The target is RecQ-mediated genome instability protein 2 from Prunus, possibly just one domain of it: MDYNLAALKLLCVQLKDAQETSSENAMELHNIIFQRAWLQGILVHVSADGECLYLDDGTGVIELSLRPEFRGRPWNIGMYVMVVGRYMVRTDEPPMIQVHKMVDLSASPDREAMWYLEVLEAYKIFYRPLMEGPV

The starting binder is a 120-residue nanobody: QLQLVESGGGLVQAGGSMRLSCAASGTDIIIIMGWHRQAPGKQRELVARIDYYRPYYDDSVKGRFTISRDNTKNTVYLQMNSLKVEDTAVYYCAANTVSTRRSATDFDYWGQGTQVTVSS

In silico complex, binder last:
Amino acid sequence: MDYNLAALKLLCVQLKDAQETSSENAMELHNIIFQRAWLQGILVHVSADGECLYLDDGTGVIELSLRPEFRGRPWNIGMYVMVVGRYMVRTDEPPMIQVHKMVDLSASPDREAMWYLEVLEAYKIFYRPLMEGPV
Amino acid sequence: QLQLVESGGGLVQAGGSMRLSCAASGTDIIIIMGWHRQAPGKQRELVARIDYYRPYYDDSVKGRFTISRDNTKNTVYLQMNSLKVEDTAVYYCAANTVSTRRSATDFDYWGQGTQVTVSS
Repeated sequence: MDYNLAALKLLCVQLKDAQETSSENAMELHNIIFQRAWLQGILVHVSADGECLYLDDGTGVIELSLRPEFRGRPWNIGMYVMVVGRYMVRTDEPPMIQVHKMVDLSASPDREAMWYLEVLEAYKIFYRPLMEGPV
Repeated sequence: QLQLVESGGGLVQAGGSMRLSCAASGTDIIIIMGWHRQAPGKQRELVARIDYYRPYYDDSVKGRFTISRDNTKNTVYLQMNSLKVEDTAVYYCAANTVSTRRSATDFDYWGQGTQVTVSS
């Protein structure tokens, strides 16, 4: 229930500006500190061992890293999913989301259309005032 | 399964600018694209790379070169400004896909290269 307290609703393209901080797996995006990203999108690739998936939300593609407990159920190309996880920038590998929560939303087709609105609303109401900082 | 074709190389005076392009064709999803260069008698070295959005630059080109990617055309660009004679090399486009290794430093697909020559 409370996974969303520290998670930022984002589109993949917004992650280009996220930078690591010196503390406890926290990231910074335009003066906002967060530990986890909340993304939604379509699965476009599933590796043979199920460890690596790729999510496309229409603004970009991001790697998802799945721990063994998430691999015991089928994840297929074409599923619409919600993911909450740690955004990790790596030196010798592309960045990825270390998945903490993943939900199949394929039975809820309206969730994809609503997602862009939810991210825009969170940006306007919550993130934008923080990003602009003091005058 | 993926083909890379570079363009844009040639001769330029020191202090000048040049833009390289690399078009990728194929059916696979490209995770990362990059540019390497090889000067005569030297080993090939990474110049710049970009995953879907995030660039990385070798220290020798930071501030002078800009990598960008047009994901709708599967094309990567290298804008080279303030060129120096030591930038003279064959420049190679490279890429990895969802089907290859995830490395940002070891690439499975390579173009044939394009010559960049910077004269004093």

The site spans target strands (V44, H45, Y54, V61 to E63, V89), a helix (C12, L15, K16) and loops (A18, G60, R90 to P95). The binder's CDR1 lies against the strands, CDR2 reaches toward the helix, and CDR3 stretches from target H45 to D92. Numbering is sequential along each chain and follows no antibody scheme. All structures and binding effects described here are computed predictions, not measurements.

What happens when the starting binder takes I29T+Y52W? It comes out far behind in the prediction. Binder I29 originally rests against target V44, and binder Y52 against V61. The variant cannot be placed reliably, so a lost hydrophobic contact, an oversized ring or both could be responsible.

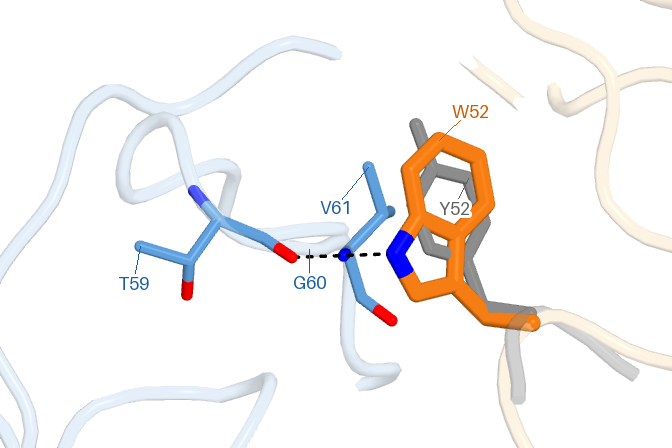
Binder Y52W is shown with the old side chain gray, the new one orange, and target T59, G60 and V61 blue. Only one of the repeated predictions is pictured each time, with dashes for its possible hydrogen bonds; the discussion ignores those that don't recur across predictions.

How does Y53G fare? The prediction puts it far behind the start. The binder's tyrosine touches target V13, K16, T59 and G60 and hydrogen-bonds to the T59 backbone. Glycine offers no side chain and loosens the loop, which may explain why no dependable complex emerges.

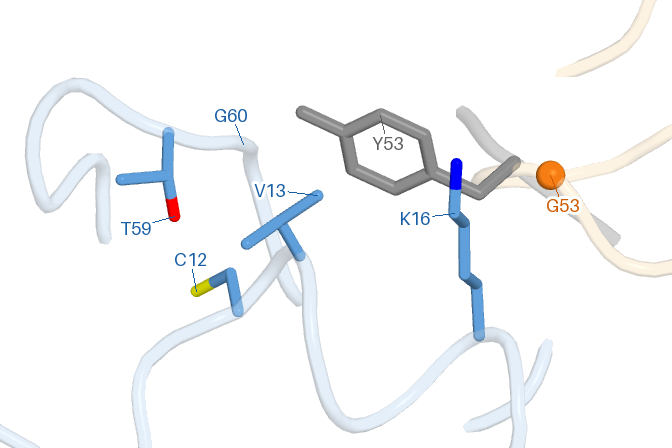
Binder Y53G is shown with target C12, V13, K16, T59 and G60.

What about D51Y+Y53H? This pair also falls far behind. Binder D51, beside target P95, becomes much bulkier, while position 53 gets a smaller, more polar ring. With the binding geometry uncertain, neither change can be singled out.

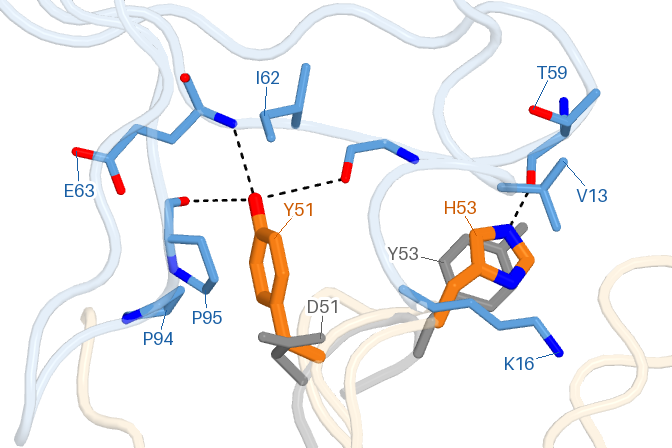
Binder D51Y+Y53H appears among target residues including K16, V61, P94 and P95.

Where does D51V+R54W land? Far behind the start, with no trustworthy placement. Binder R54 hydrogen-bonds to the target backbone at L15, K16 and A18 and lies along V89 and P95. A rigid tryptophan probably cannot reproduce those bonds, though the valine replacing D51 may also contribute.

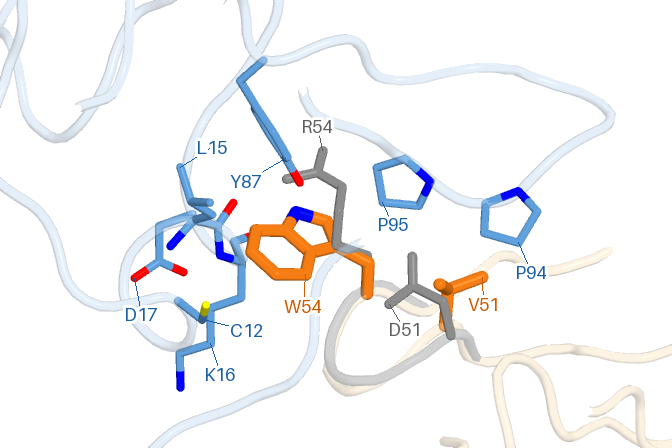
Binder D51V+R54W is overlaid on the earlier pose, near target L15, K16, P94 and P95.

What follows from Y52F+S103Y? The design comes out far behind in the prediction. Binder residue 52, next to target V61, loses its hydroxyl, and a large ring replaces a serine that only grazes target D92 and P94. The modelled complex is too uncertain to show which matters.

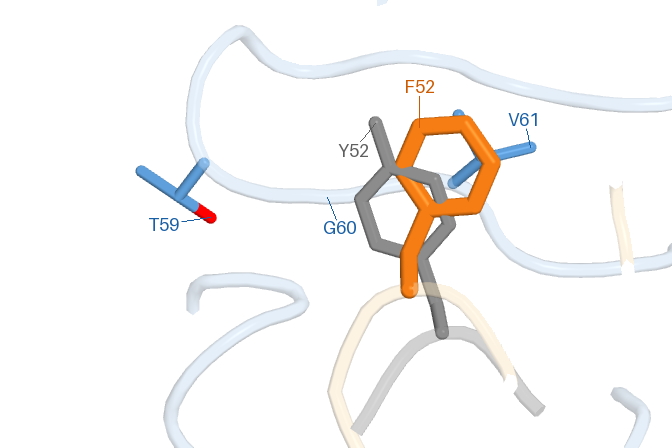
Binder Y52F is shown beside target T59, G60 and V61.

How does the charge reversal R49E turn out? It trails the start by a wide margin and has no reliable position on the target. Binder R49 hydrogen-bonds to the backbone of target T91. Glutamate cannot donate that bond and might be repelled by the target's nearby D92 and E93.

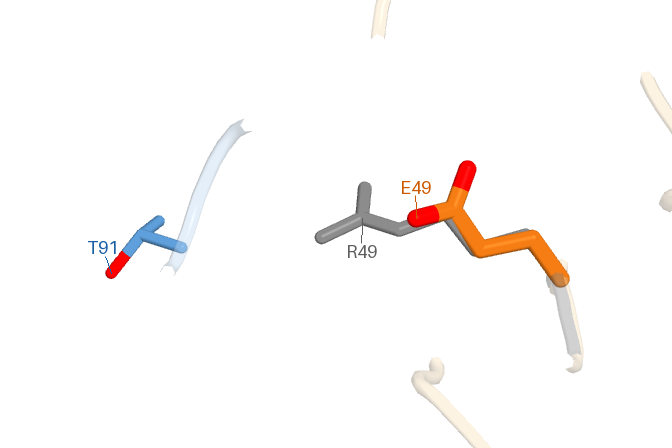
Binder R49E is overlaid on the earlier pose, with target T91.

What does V98A do? It comes out ahead in the prediction and becomes the current lead. Binder A98 keeps valine's contacts with target H45 and Y54 and adds a hydrogen bond from its own backbone to H45, perhaps because the smaller side chain allows a closer approach. Binder Y53 also shifts, leaving target V13 and G60 for L15, V61 and I62.

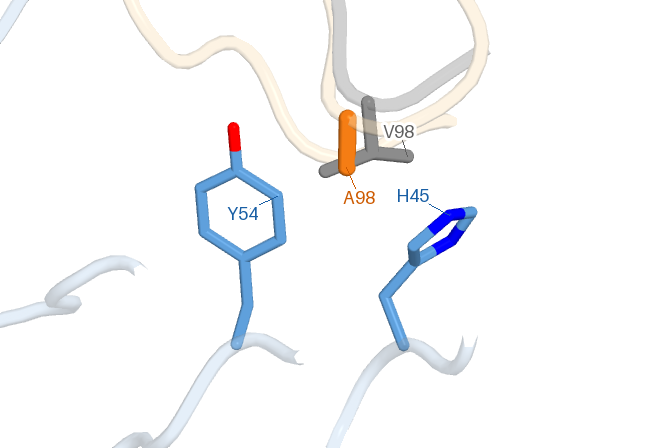
Binder V98A is shown with target H45 and Y54.

With A98 carried forward, how does I32L+Y53F compare? It comes out behind the current lead. Binder residue 32 touches target P94 either way. F53 lacks tyrosine's hydrogen bond to the target V61 backbone and moves from L15, V61, I62 and P95 toward V13 and G60. Leaving that hydrophobic patch is a plausible cost, but this step does not separate the two changes.

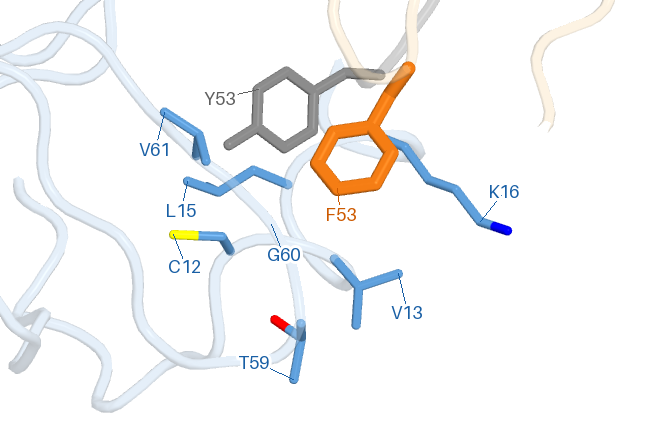
Binder Y53F is shown with target C12, V13, L15, K16 and T59 to V61.

And Y53F+R54S? The prediction leaves it far behind. F53 again sits toward target V13 and G60, while binder S54 has no lasting contact to replace arginine's bond to the A18 backbone and its contact with V89. The larger setback suggests that arginine's reach matters.

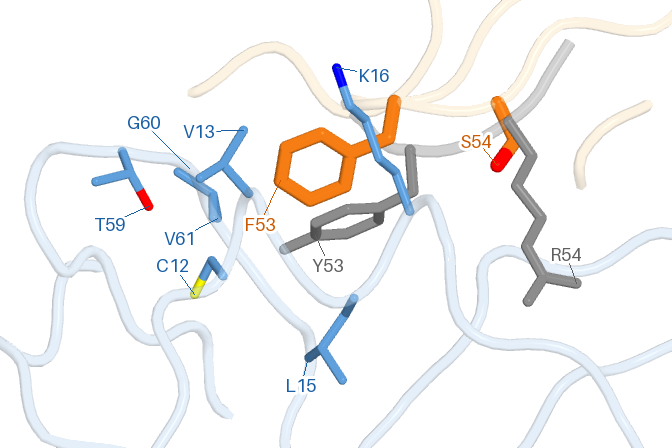
Binder Y53F+R54S appears with target residues including C12, V13, K16 and G60.

What is the effect of D108A? It comes out behind. Neither residue at binder position 108 steadily touches the target, so direct contacts do not explain this. Binder Y53 does lose contact with target L15 and P95, hinting at an indirect effect on loop shape.

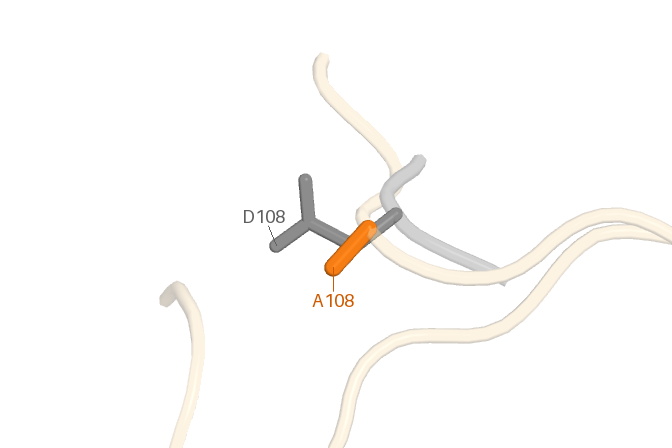
Binder D108A is shown with no target residue close enough to draw.

How does Y53F+P55D fare? It comes out far ahead in the prediction, and both changes join A98 in the current lead. This time F53 stays against target C12, L15, V61, I62 and P95, a nonpolar patch suited to a phenyl ring, although the V61 hydrogen bond and K16 contact are gone. Binder position 55 makes no lasting target contact before or after. Since Y53F falls behind with other partners, D55 may help the loop seat the ring, but neither change is tested alone.

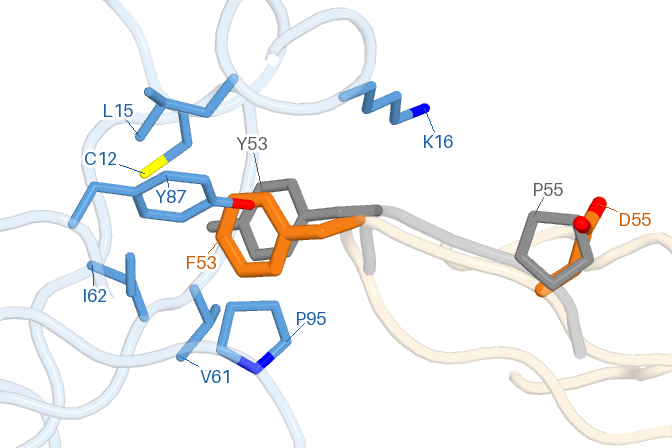
Binder Y53F+P55D is shown with target C12, L15, K16, V61, I62, Y87 and P95.

What does Y52L+S103H do to this new lead? It drops far behind, and its placement becomes unreliable. Leucine replaces the binder ring lying over target G60 and V61, and histidine adds bulk where serine brushes target D92. Either could disturb the fit.

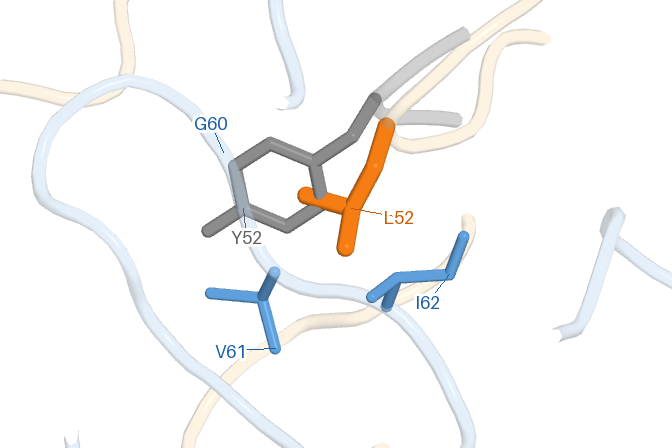
Binder Y52L is overlaid on the earlier pose, beside target G60, V61 and I62.

What about R54I alone? The prediction places it far behind, without a convincing complex. Isoleucine is hydrophobic but short and branched, and its side chain cannot hydrogen-bond to the target A18 backbone. Along with the tryptophan and serine variants, this suggests that binder position 54 needs a long, flexible hydrogen-bond donor.

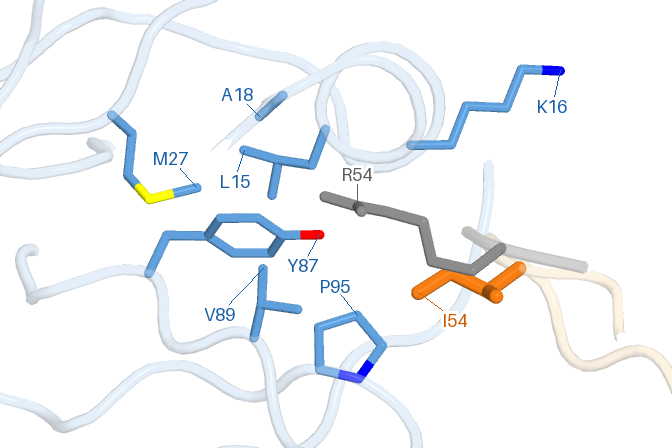
Binder R54I appears with target residues including L15, K16, A18 and V89.

Where does Y52N end up? Behind the current lead. Binder N52 gains a hydrogen bond to the target V61 backbone but gives up the ring's contact with G60 and V61. Covering that surface appears to be worth more than the new bond.

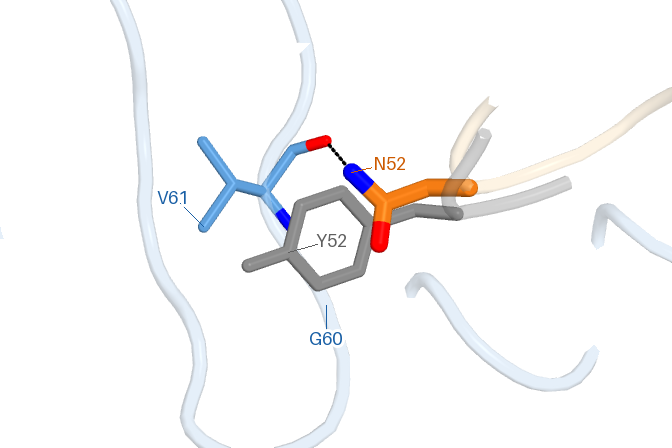
Binder Y52N is shown with target G60 and V61.

How does A98L compare? It comes out behind in the prediction. Leucine still touches target H45 and Y54, but the binder's backbone bond to H45 disappears. Valine lacks that bond too, supporting the idea that larger side chains hold the backbone away.

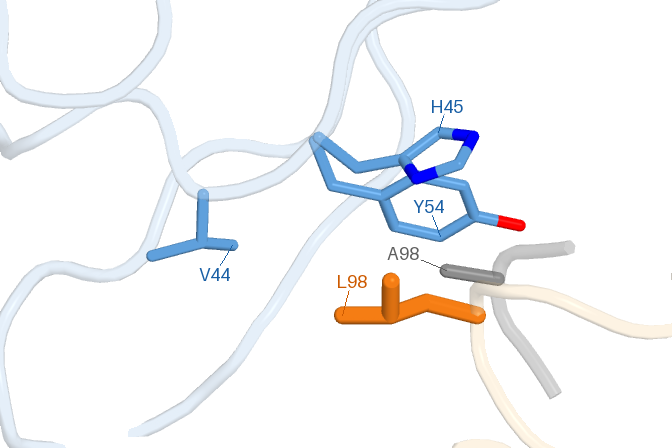
Binder A98L is shown with target V44, H45 and Y54.

What comes of S99K? It finishes about level, and the current lead stays. Lysine leans against target H45, which serine only skims, and binder I32 gains contact with target P94. The extra contact brings no clear predicted benefit, perhaps because restraining a flexible lysine has its own cost.

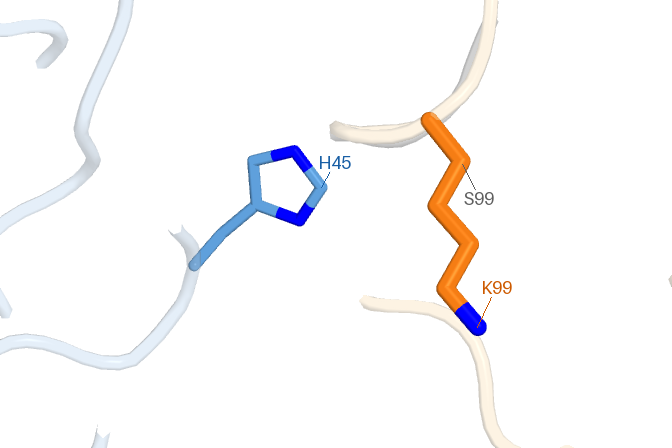
Binder S99K is shown beside target H45.

What happens with F53D? The design falls far behind in the prediction and cannot be positioned with confidence. A short, charged side chain replaces the ring nestled among target C12, L15, V61, I62 and P95. It would probably fill that space poorly and be costly to strip of water.

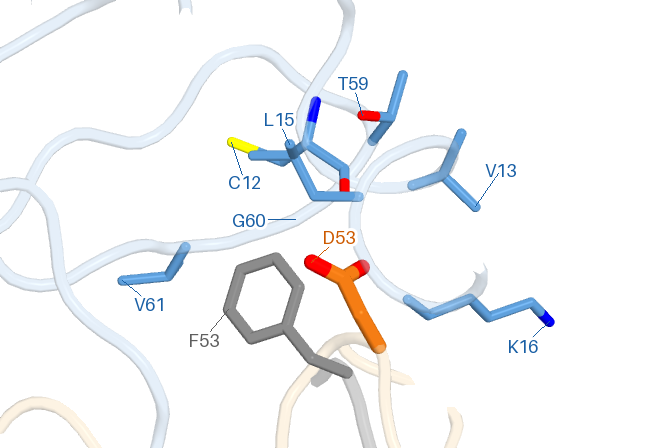
Binder F53D appears with target residues including C12, L15, K16 and V61.

The best design overall carries Y53F+P55D+V98A and comes out far ahead of the start, with a confidently predicted interface: QLQLVESGGGLVQAGGSMRLSCAASGTDIIIIMGWHRQAPGKQRELVARIDYFRDYYDDSVKGRFTISRDNTKNTVYLQMNSLKVEDTAVYYCAANTASTRRSATDFDYWGQGTQVTVSS

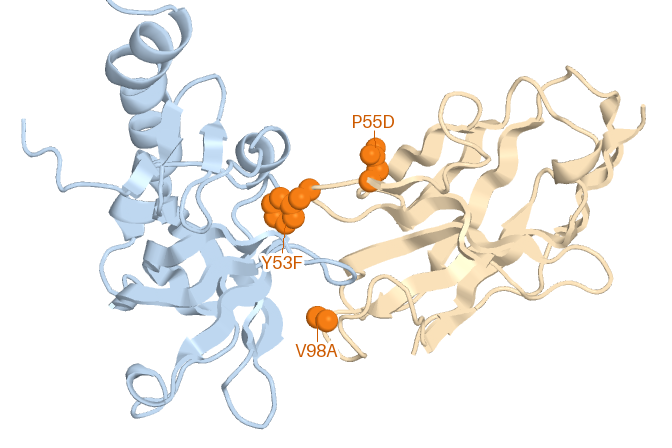
The final complex shows the target in pale blue, the binder in pale orange, and the Y53F, P55D and V98A side chains as orange spheres.

Against this target, the predictions favor a binder anchored by CDR2: tyrosine at 52 over target G60 and V61, an aromatic ring at 53 against C12, L15, V61, I62 and P95, and arginine at 54 reaching the A18 backbone. Among the pairings tried, phenylalanine at 53 is favored only alongside binder D55. In CDR3, they favor a small alanine at 98, whose backbone bonds to target H45. Binder R102 pairs with target E63, and binder A104 and T105 meet D92, though no step tests those positions.

The predictions argue against glycine or aspartate at binder position 53, replacing Y52 or R54, enlarging residue 98, and reversing the charge of R49. They also favor keeping binder D108, even though it has no steady contact with the target.